A leucine exposed on a target helix sits at the heart of this site, ringed by the binder's hydrophobic side chains, with an acidic loop to one side and a pair of lysines farther along. The target is a DUF4376 domain-containing protein from Pseudomonas, and the binder is a 66-residue, three-helix minibinder. Every structure and binding outcome here is computed, and nothing has been measured.

Target sequence: MTNSPIKVSYAELELAYGMVSAGQGDVQCFIDPLNGAIYCVDPYGDCSDELPEDFDADACLAIPGKYDFDLGKQLVFDFVLAKQLDYEHVEDMFRRKGAYSHYKAWLLDIGELDDWYAYEAQRTRAELAQWCAENGLTLID

Starting binder: VEFIRAFREVINSDDPEDRALGFFFRFAFKQILRENEDFEDEEGFRQFLSELRRILRSIRRRRRRQ

In silico complex, binder last:
């Protein structure tokens, strides 16, 4: 056993995180904690990786998606409160279909969309970095 | 065949054009995810994944031929 930390590229982890977060949640991604290799499994075959012959998902870390970190609707309201924006207006949007589309159109109109994307990216990186630390992984880049 | 590994090869390539394409791909993927946060267009998302895989495979083939 070595003392060398297992390093994981943020660009690769973020891509896997996005795949796990997207669609109907059918994509599962894993990290081998012994070498940092990432594998994504898509039951429809559009983005599946080739697995090792002796692949054991129970021996790997399952990569979380945004709903595992509450980075969906809750993150929206966290931002709205932090920027002292119209909370009740956003609550009304999230009672209707297409909530994120209306929210982002409104943010663009009031000049807050770039700040929102920066906030989202920062919170996502922070959660993935904490998750890596909790699992003995060193996040790089 | 291999999505994450192909992406890793592209963004770590010695060729700056490959790296630029890899970072553009990363940006485009994030934008498509953001456009589909309301989960209303599963077919469009699947078409994007297929095209993305095709682009990455094309970059890998070009490198192997050099």
């Amino acid at each position: 056993m070595t003392n060398s930390p297992i390093k994981v590229s943020y660009a690769e982890l973020e891509l896997a995180y996005g795949m796990v977060s997207a669609g109907q949640g059918d994509v599962q991604c894993f990290i081998d904690p012994l070498n940092g290799a990432i594998y994504c499994v898509d039951p429809y075959g559009d983005c599946s990786d080739e697995l090792p012959e002796d692949f054991d998902a129970d021996a790997c870390l399952a990569i979380p998606g945004k709903y595992d970190f509450d980075l969906g609707k809750q993150l929206v309201f966290d931002f709205v409160l932090a920027k002292q924006l119209d909370y009740e207006h956003v609550e009304d949007m999230f009672r209707r279909k297409g909530a994120y589309s209306h929210y982002k159109a409104w943010l663009l109109d009031i000049g807050e969309l770039d700040d929102w994307y920066a906030y989202e990216a920062q919170r996502t990186r922070a959660e993935l970095a904490q998750w890596c630390a909790e699992n003995g992984l060193t996040l790089i880049d | 065949v291999e999505f994450i590994r192909a992406f890793r090869e592209v963004i770590n390539s010695d060729d700056p054009e490959d790296r630029a394409l890899g970072f553009f791909f990363r940006f485009a993927f994030k934008q498509i995810l953001r456009e589909n946060e309301d989960f209303e267009d599963e077919e469009g998302f699947r078409q994007f994944l297929s095209e993305l895989r095709r682009i990455l495979r094309s970059i890998r083939r070009r490198r192997r031929r050099q």

All substitutions are in the binder, and each design is made from and compared with the incumbent, the best design so far.

## Design 1: positions 2, 33 and 38

Here Glu2His + Leu33Tyr + Asp38Thr lowers predicted binding. In the incumbent, Glu2 lies against target Glu50, Leu33 against target Gly18, and Asp38 hydrogen bonds to the target backbone from Ala99 to Ser101. Aspartate suits the start of a helix like this, so losing it is a plausible cost, though the variant gives no reliable pose to check.

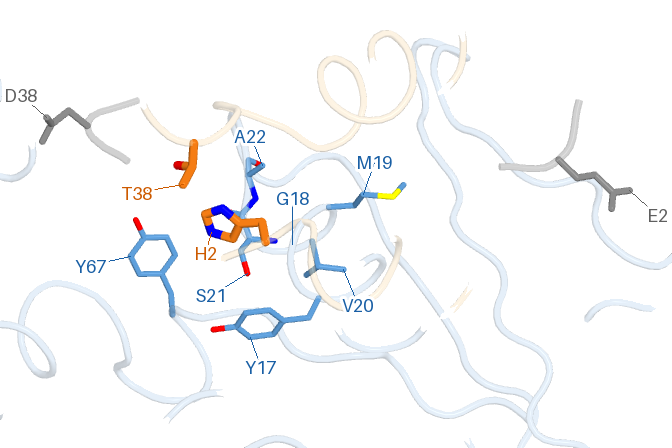
Asp38Thr and Glu2His overlaid on the earlier pose, with old side chains gray, new ones orange, and target residues including Gly18, Met19 and Tyr67 blue. Each close-up shows one of several predicted models, with close polar atoms joined by dashes; the text counts only contacts that most of the models share.

## Design 2: positions 1, 8 and 49

The Val1Asn + Arg8His + Leu49Asp variant is a drop, predicted to bind worse. Binder Arg8 forms a salt bridge with target Glu12, which a shorter, mostly neutral histidine would struggle to keep. Val1 and Leu49 only graze the target, but aspartate at 49 could also repel target Asp46.

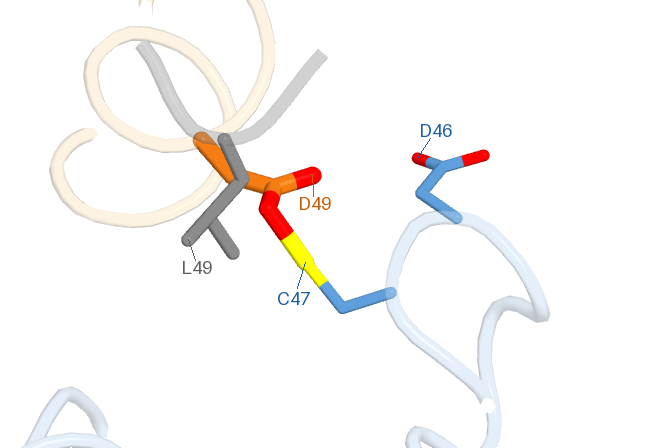
Leu49Asp with target Asp46 and Cys47.

## Design 3: positions 25 and 45

For Phe25Leu + Phe45Val, predicted affinity falls relative to the incumbent. Binder Phe25 rests on target Leu15, the central leucine, and Phe45 on target Ala22. Shrinking both rings together may leave too little hydrophobic contact, but neither substitution can be blamed alone.

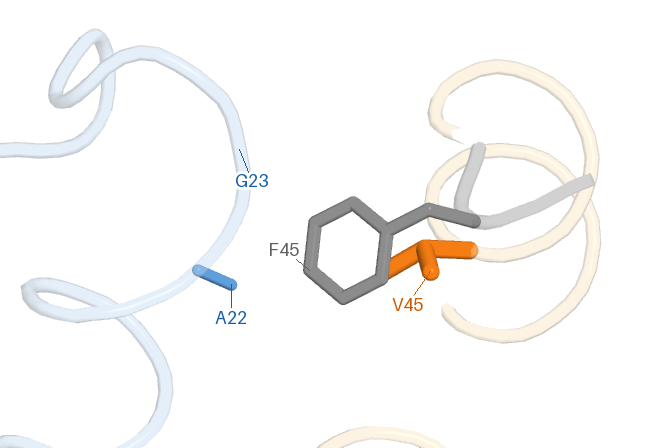
Phe45Val with target Ala22 and Gly23.

## Design 4: positions 26 and 37

Next to the incumbent, Arg26Lys + Glu37Asn is predicted to bind worse. Binder Arg26 pairs with target Glu14, and binder Glu37 with target Lys66 and Lys104. Lysine preserves the charge at 26, whereas asparagine removes it at 37, making the latter my likelier suspect.

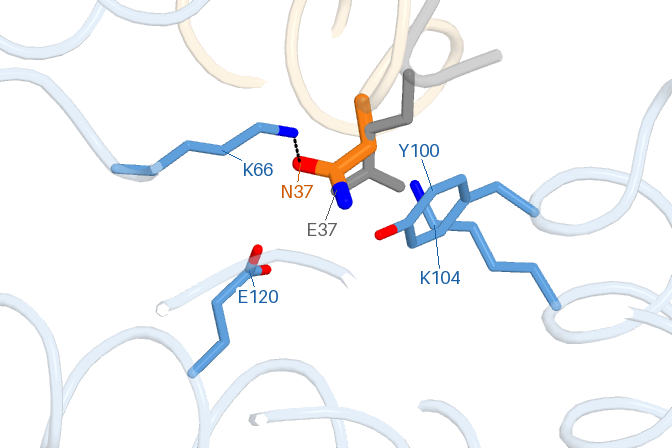
Glu37Asn with target Lys66, Tyr100, Lys104 and Glu120.

## Design 5: positions 4 and 45

For Ile4Phe + Phe45Met, we'd expect binding on par with the incumbent's. Phe4 keeps isoleucine's contacts with target Leu15, Ile38 and Cys40, adding Glu12 and Ala16 but losing Asp49. Met45 touches target Ala22 just as phenylalanine does. Both positions seem to tolerate other hydrophobic shapes, but without a gain the starting binder stays.

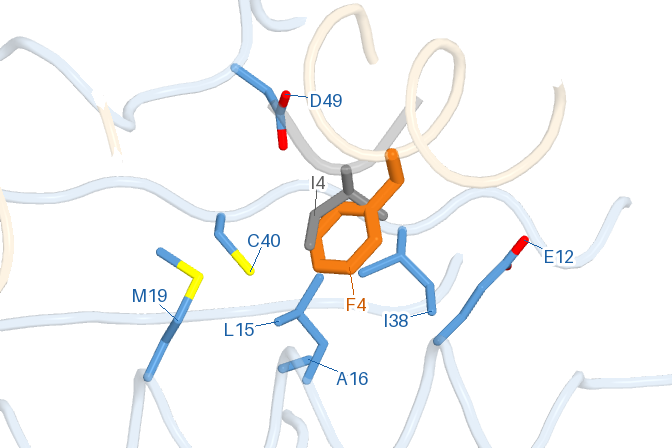
Ile4Phe with target Glu12, Leu15, Ala16, Ile38 and Cys40.

## Design 6: positions 1, 30 and 37

Here Val1Met + Lys30Phe + Glu37Gly lowers modelled binding. Val1 is peripheral, but the other substitutions remove the charges that link Lys30 to target Glu14 and Glu37 to the target's lysine pair. Glycine may also loosen the binder's second helix.

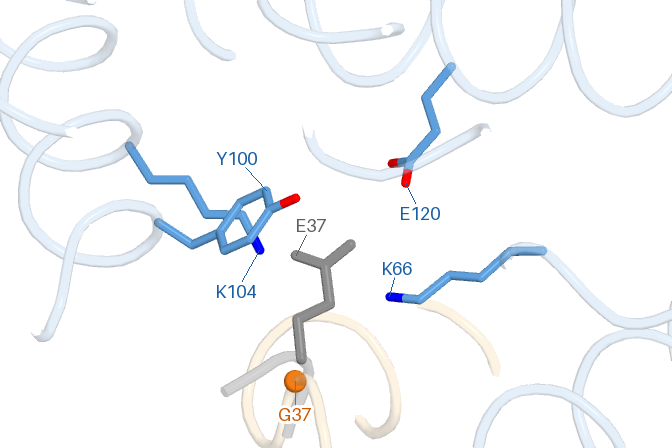
Glu37Gly with target Lys66, Tyr100, Lys104 and Glu120.

## Design 7: positions 2 and 3

The Glu2Tyr + Phe3Ser variant is one to discard, with weaker predicted binding. Binder Phe3 nestles among target Leu15, Met19 and Cys47, and a small, polar serine cannot fill that greasy space. This probably outweighs any relief from removing Glu2's charge beside target Glu50.

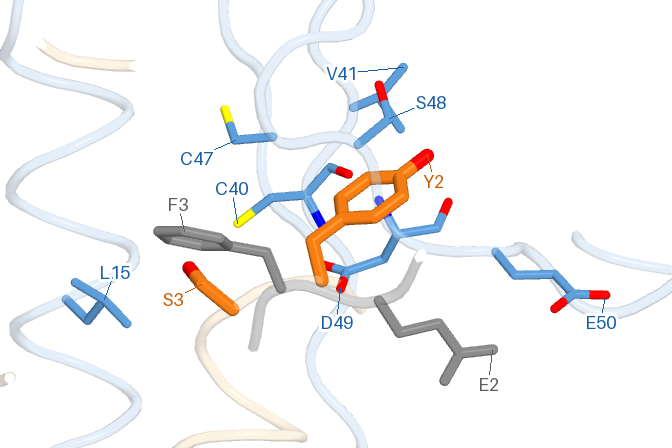
Glu2Tyr and Phe3Ser overlaid on the earlier pose, with target Leu15, Cys47, Asp49 and Glu50.

## Design 8: positions 7, 26 and 42

For Phe7Ile + Arg26Leu + Glu42Ser, computed affinity falls. Binder Phe7 covers target Ala11, Glu12 and Leu15, a patch isoleucine may not span. Leucine cannot reproduce Arg26's salt bridge to target Glu14, and serine may not reach target Gln24 as Glu42 does. Any of these could contribute.

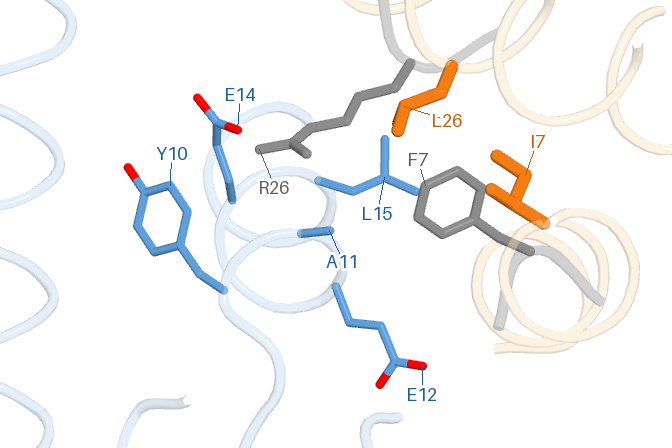
Phe7Ile and Arg26Leu with target Ala11, Glu12, Glu14 and Leu15.

## Design 9: positions 3, 26 and 34

Compared with the incumbent, Phe3Asp + Arg26Lys + Arg34Leu is modelled to bind worse. Aspartate brings a charge into Phe3's hydrophobic niche, near target Asp49, which looks costly. Arg26Lys is conservative, but leucine at 34 also forfeits arginine's salt bridge to target Glu120.

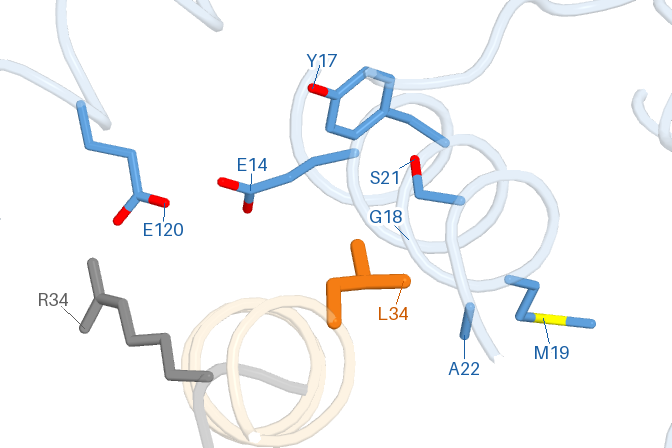
Arg34Leu overlaid on the earlier pose, with target Glu14, Tyr17, Gly18 and Glu120.

## Design 10: positions 33 and 45

For Leu33Tyr + Phe45Val, we'd expect stronger binding than the incumbent's, and both substitutions carry forward. Where Leu33 touches only target Gly18, Tyr33 also lies on Ser21 and hydrogen bonds to Lys66. Glycine leaves room on the target helix for a flat ring, and the hydroxyl adds polar reach.

Position 45 shifts from target Ala22 to Gly23 and Tyr44. The third helix seems to resettle, as binder Glu42, Phe48 and Leu49 pick up target Tyr44, Ala22 and Asp42 respectively, although binder Arg34 and Arg46 lose salt bridges to target Glu120 and Asp42. Both substitutions appear in earlier losing designs, so a poor combination doesn't condemn each member.

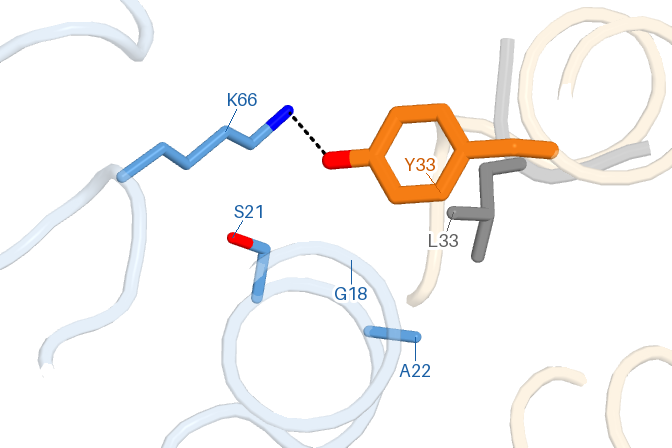
Leu33Tyr with target Gly18, Ser21, Ala22 and Lys66.

## Design 11: positions 37, 40 and 49

Here Glu37Gln + Glu40Phe + Leu49Lys sharply lowers predicted binding. Glutamine has Glu37's length but no charge for the target lysines, and phenylalanine cannot make Glu40's hydrogen bond to the backbone of target Gly98. Lysine may also disturb Leu49's fit against target Asp42 and Cys47. Without a dependable pose, I can't apportion the damage.

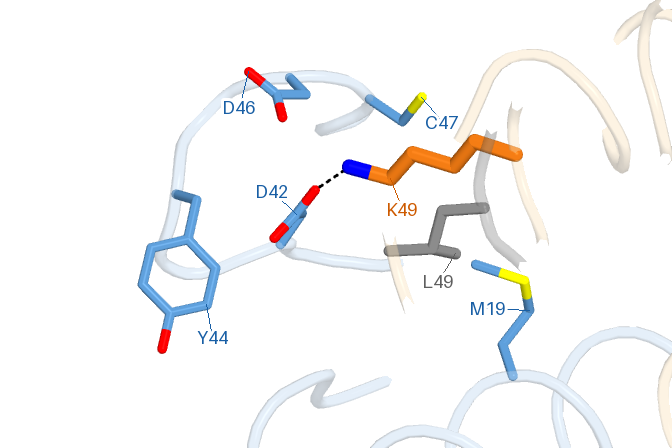
Leu49Lys with target Met19, Asp42, Tyr44, Asp46 and Cys47.

## Design 12: positions 26, 34 and 49

The Arg26Leu + Arg34Asn + Leu49Met variant is a drop, predicted to bind far worse. It removes Arg26's pairing with target Glu14 and shortens the side chain at 34 that lies along target Tyr117. Methionine at 49 looks milder, so I suspect the loss of the arginines facing this acidic target.

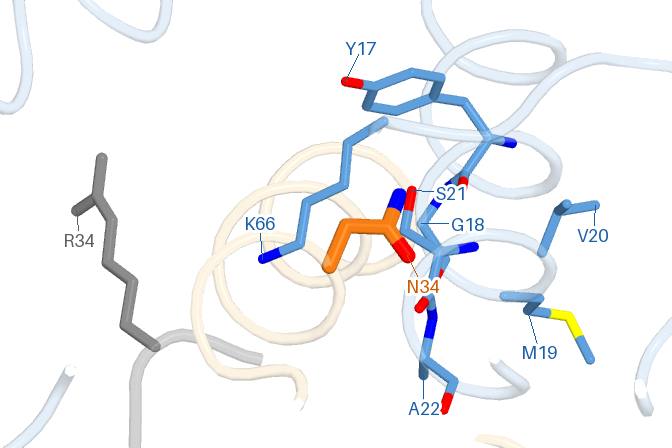
Arg34Asn overlaid on the earlier pose, with target Tyr17 through Ala22 and Lys66.

## Design 13: positions 1, 2 and 4

For Val1Arg + Glu2Gly + Ile4Leu, predicted affinity rises, giving a new incumbent. Gly2 removes a negative charge beside target Glu50, Leu4 retains the packing against target Leu15, Ile38 and Cys40, and Arg1 merely brushes target Ser48.

Binder Phe3 gains a hydrogen bond between its backbone and that of target Cys47, while Val45 and Leu49 reach target Gln24 and Val27. Less repulsion and a more flexible terminus could explain the gain, though no substitution is tested alone.

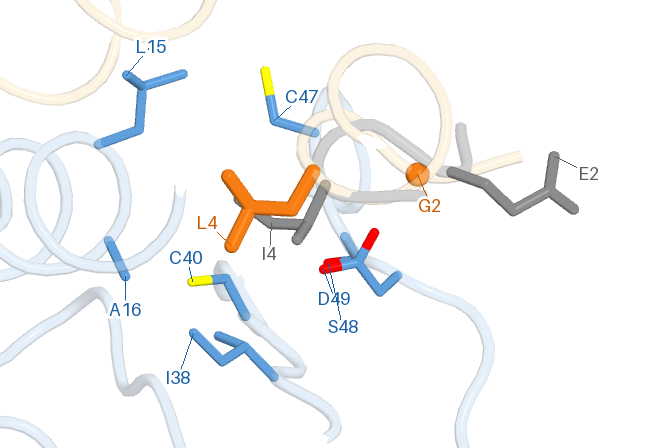
Ile4Leu and Glu2Gly with target Leu15, Ile38, Cys40 and Cys47 through Asp49.

## Design 14: positions 1 and 37

Next to the incumbent, Arg1Met + Glu37Asp is predicted to bind much worse. Arg1 makes little contact, which points toward position 37. Aspartate keeps the charge but is a methylene shorter, perhaps too short to bridge target Lys66 and Lys104 while lying against Tyr100. Losing Arg1's charge near the acidic loop may matter too.

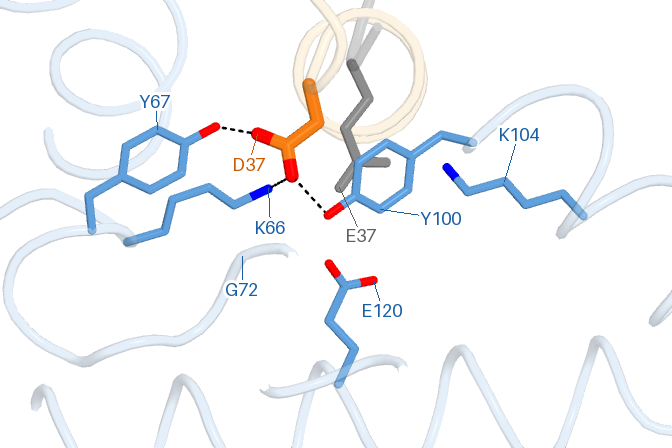
Glu37Asp with target Lys66, Tyr100, Lys104 and Glu120.

## Design 15: positions 5, 10 and 30

For Arg5Gln + Val10Ser + Lys30Ile, we'd expect stronger binding, and all three are kept. Gln5 preserves the hydrogen bond from its backbone to target Asp49, now packs against Asp49 and Glu50, and bonds to Glu50's backbone. That is the visible gain, since position 10 has no lasting target contact either way. Ile30 gives up lysine's salt bridge to target Glu14, which seems dispensable, perhaps because binder Arg26 serves the same partner.

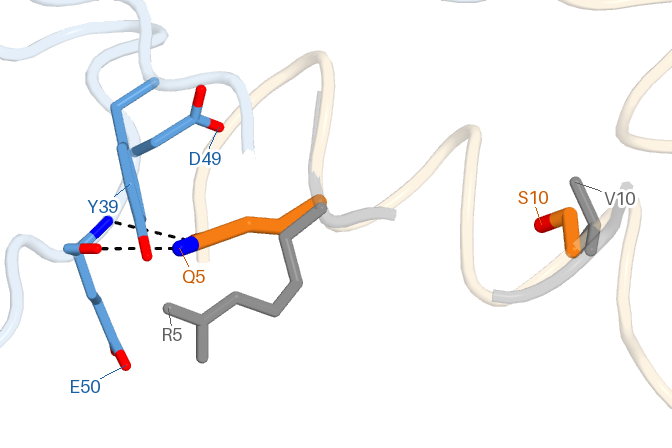
Arg5Gln and Val10Ser with target Tyr39, Asp49 and Glu50.

## Design 16: positions 42 and 53

Here Glu42Leu + Arg53Tyr greatly lowers computed binding. In the incumbent, Glu42 hydrogen bonds to target Tyr44, and Arg53 forms a salt bridge with target Asp46. Neither replacement can supply the same interaction, which may weaken the third helix's hold on the acidic loop.

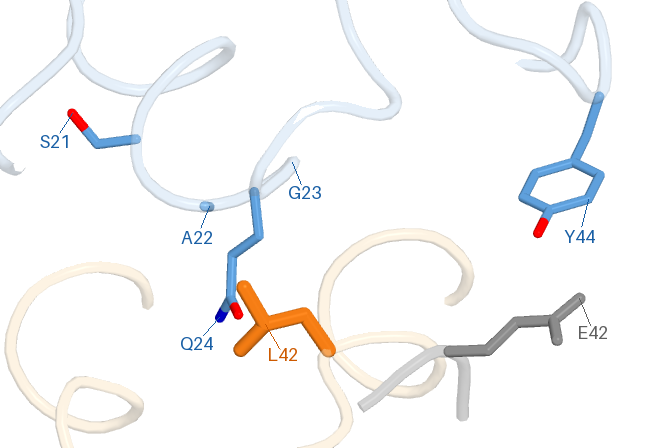
Glu42Leu overlaid on the earlier pose, with target Ser21 through Gln24 and Tyr44.

## Design 17: positions 46 and 52

The Arg46Tyr + Leu52Val variant is a keeper, predicted to bind better. In the incumbent, Arg46 simply leans on target Tyr44 with no salt bridge, a job the tyrosine ring takes over. Position 52 trades target Met19 for Cys47, and binder Glu42 loses its hydrogen bond to target Tyr44. Aromatic packing may help, but the contacts don't clearly explain the gain.

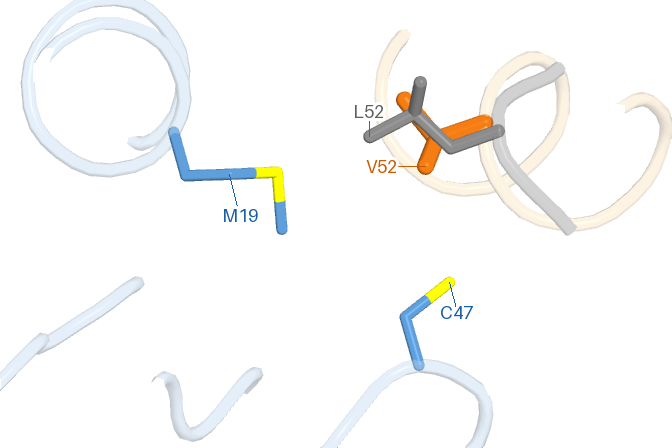
Leu52Val with target Met19 and Cys47.

## What the predictions favor

Design 17 is the overall best, with far stronger predicted binding than the start and a confidently modelled interface. It carries Val1Arg + Glu2Gly + Ile4Leu + Arg5Gln + Val10Ser + Lys30Ile + Leu33Tyr + Phe45Val + Arg46Tyr + Leu52Val.

Final binder: RGFLQAFRESINSDDPEDRALGFFFRFAFIQIYRENEDFEDEEGVYQFLSEVRRILRSIRRRRRRQ

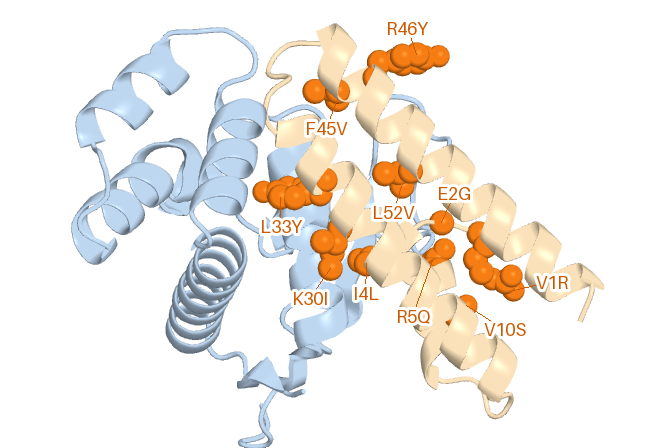
The whole final complex, with the target pale blue, the binder pale orange and side chains that differ from the start as orange spheres.

Because the substitutions come in groups, preferences at single positions are inferences. The predictions favor hydrophobic cover over target Leu15, Met19 and the neighboring strand, supplied by binder Phe3, Leu4, Phe7 and Phe29. They also favor tyrosine at 33, reaching across target Gly18 to Lys66, together with a compact valine at 45. Binder Tyr46, Phe48, Leu49 and Val52 extend the packing along the third helix.

Around that core, the favored designs keep binder Glu37 between the target lysines, where both charge and length appear to matter, and Asp38 against the backbone at target Ala99 to Ser101. Arginines at 8, 26 and 53 meet target Glu12, Glu14 and Asp46, binder Arg34 lies on target Tyr117, and glutamine at 5 engages the acidic loop. The things to avoid are a small or charged residue at 3, a shorter or neutral one at 37, removal of those arginines, and acidic side chains facing the target's loop from Asp46 to Glu50.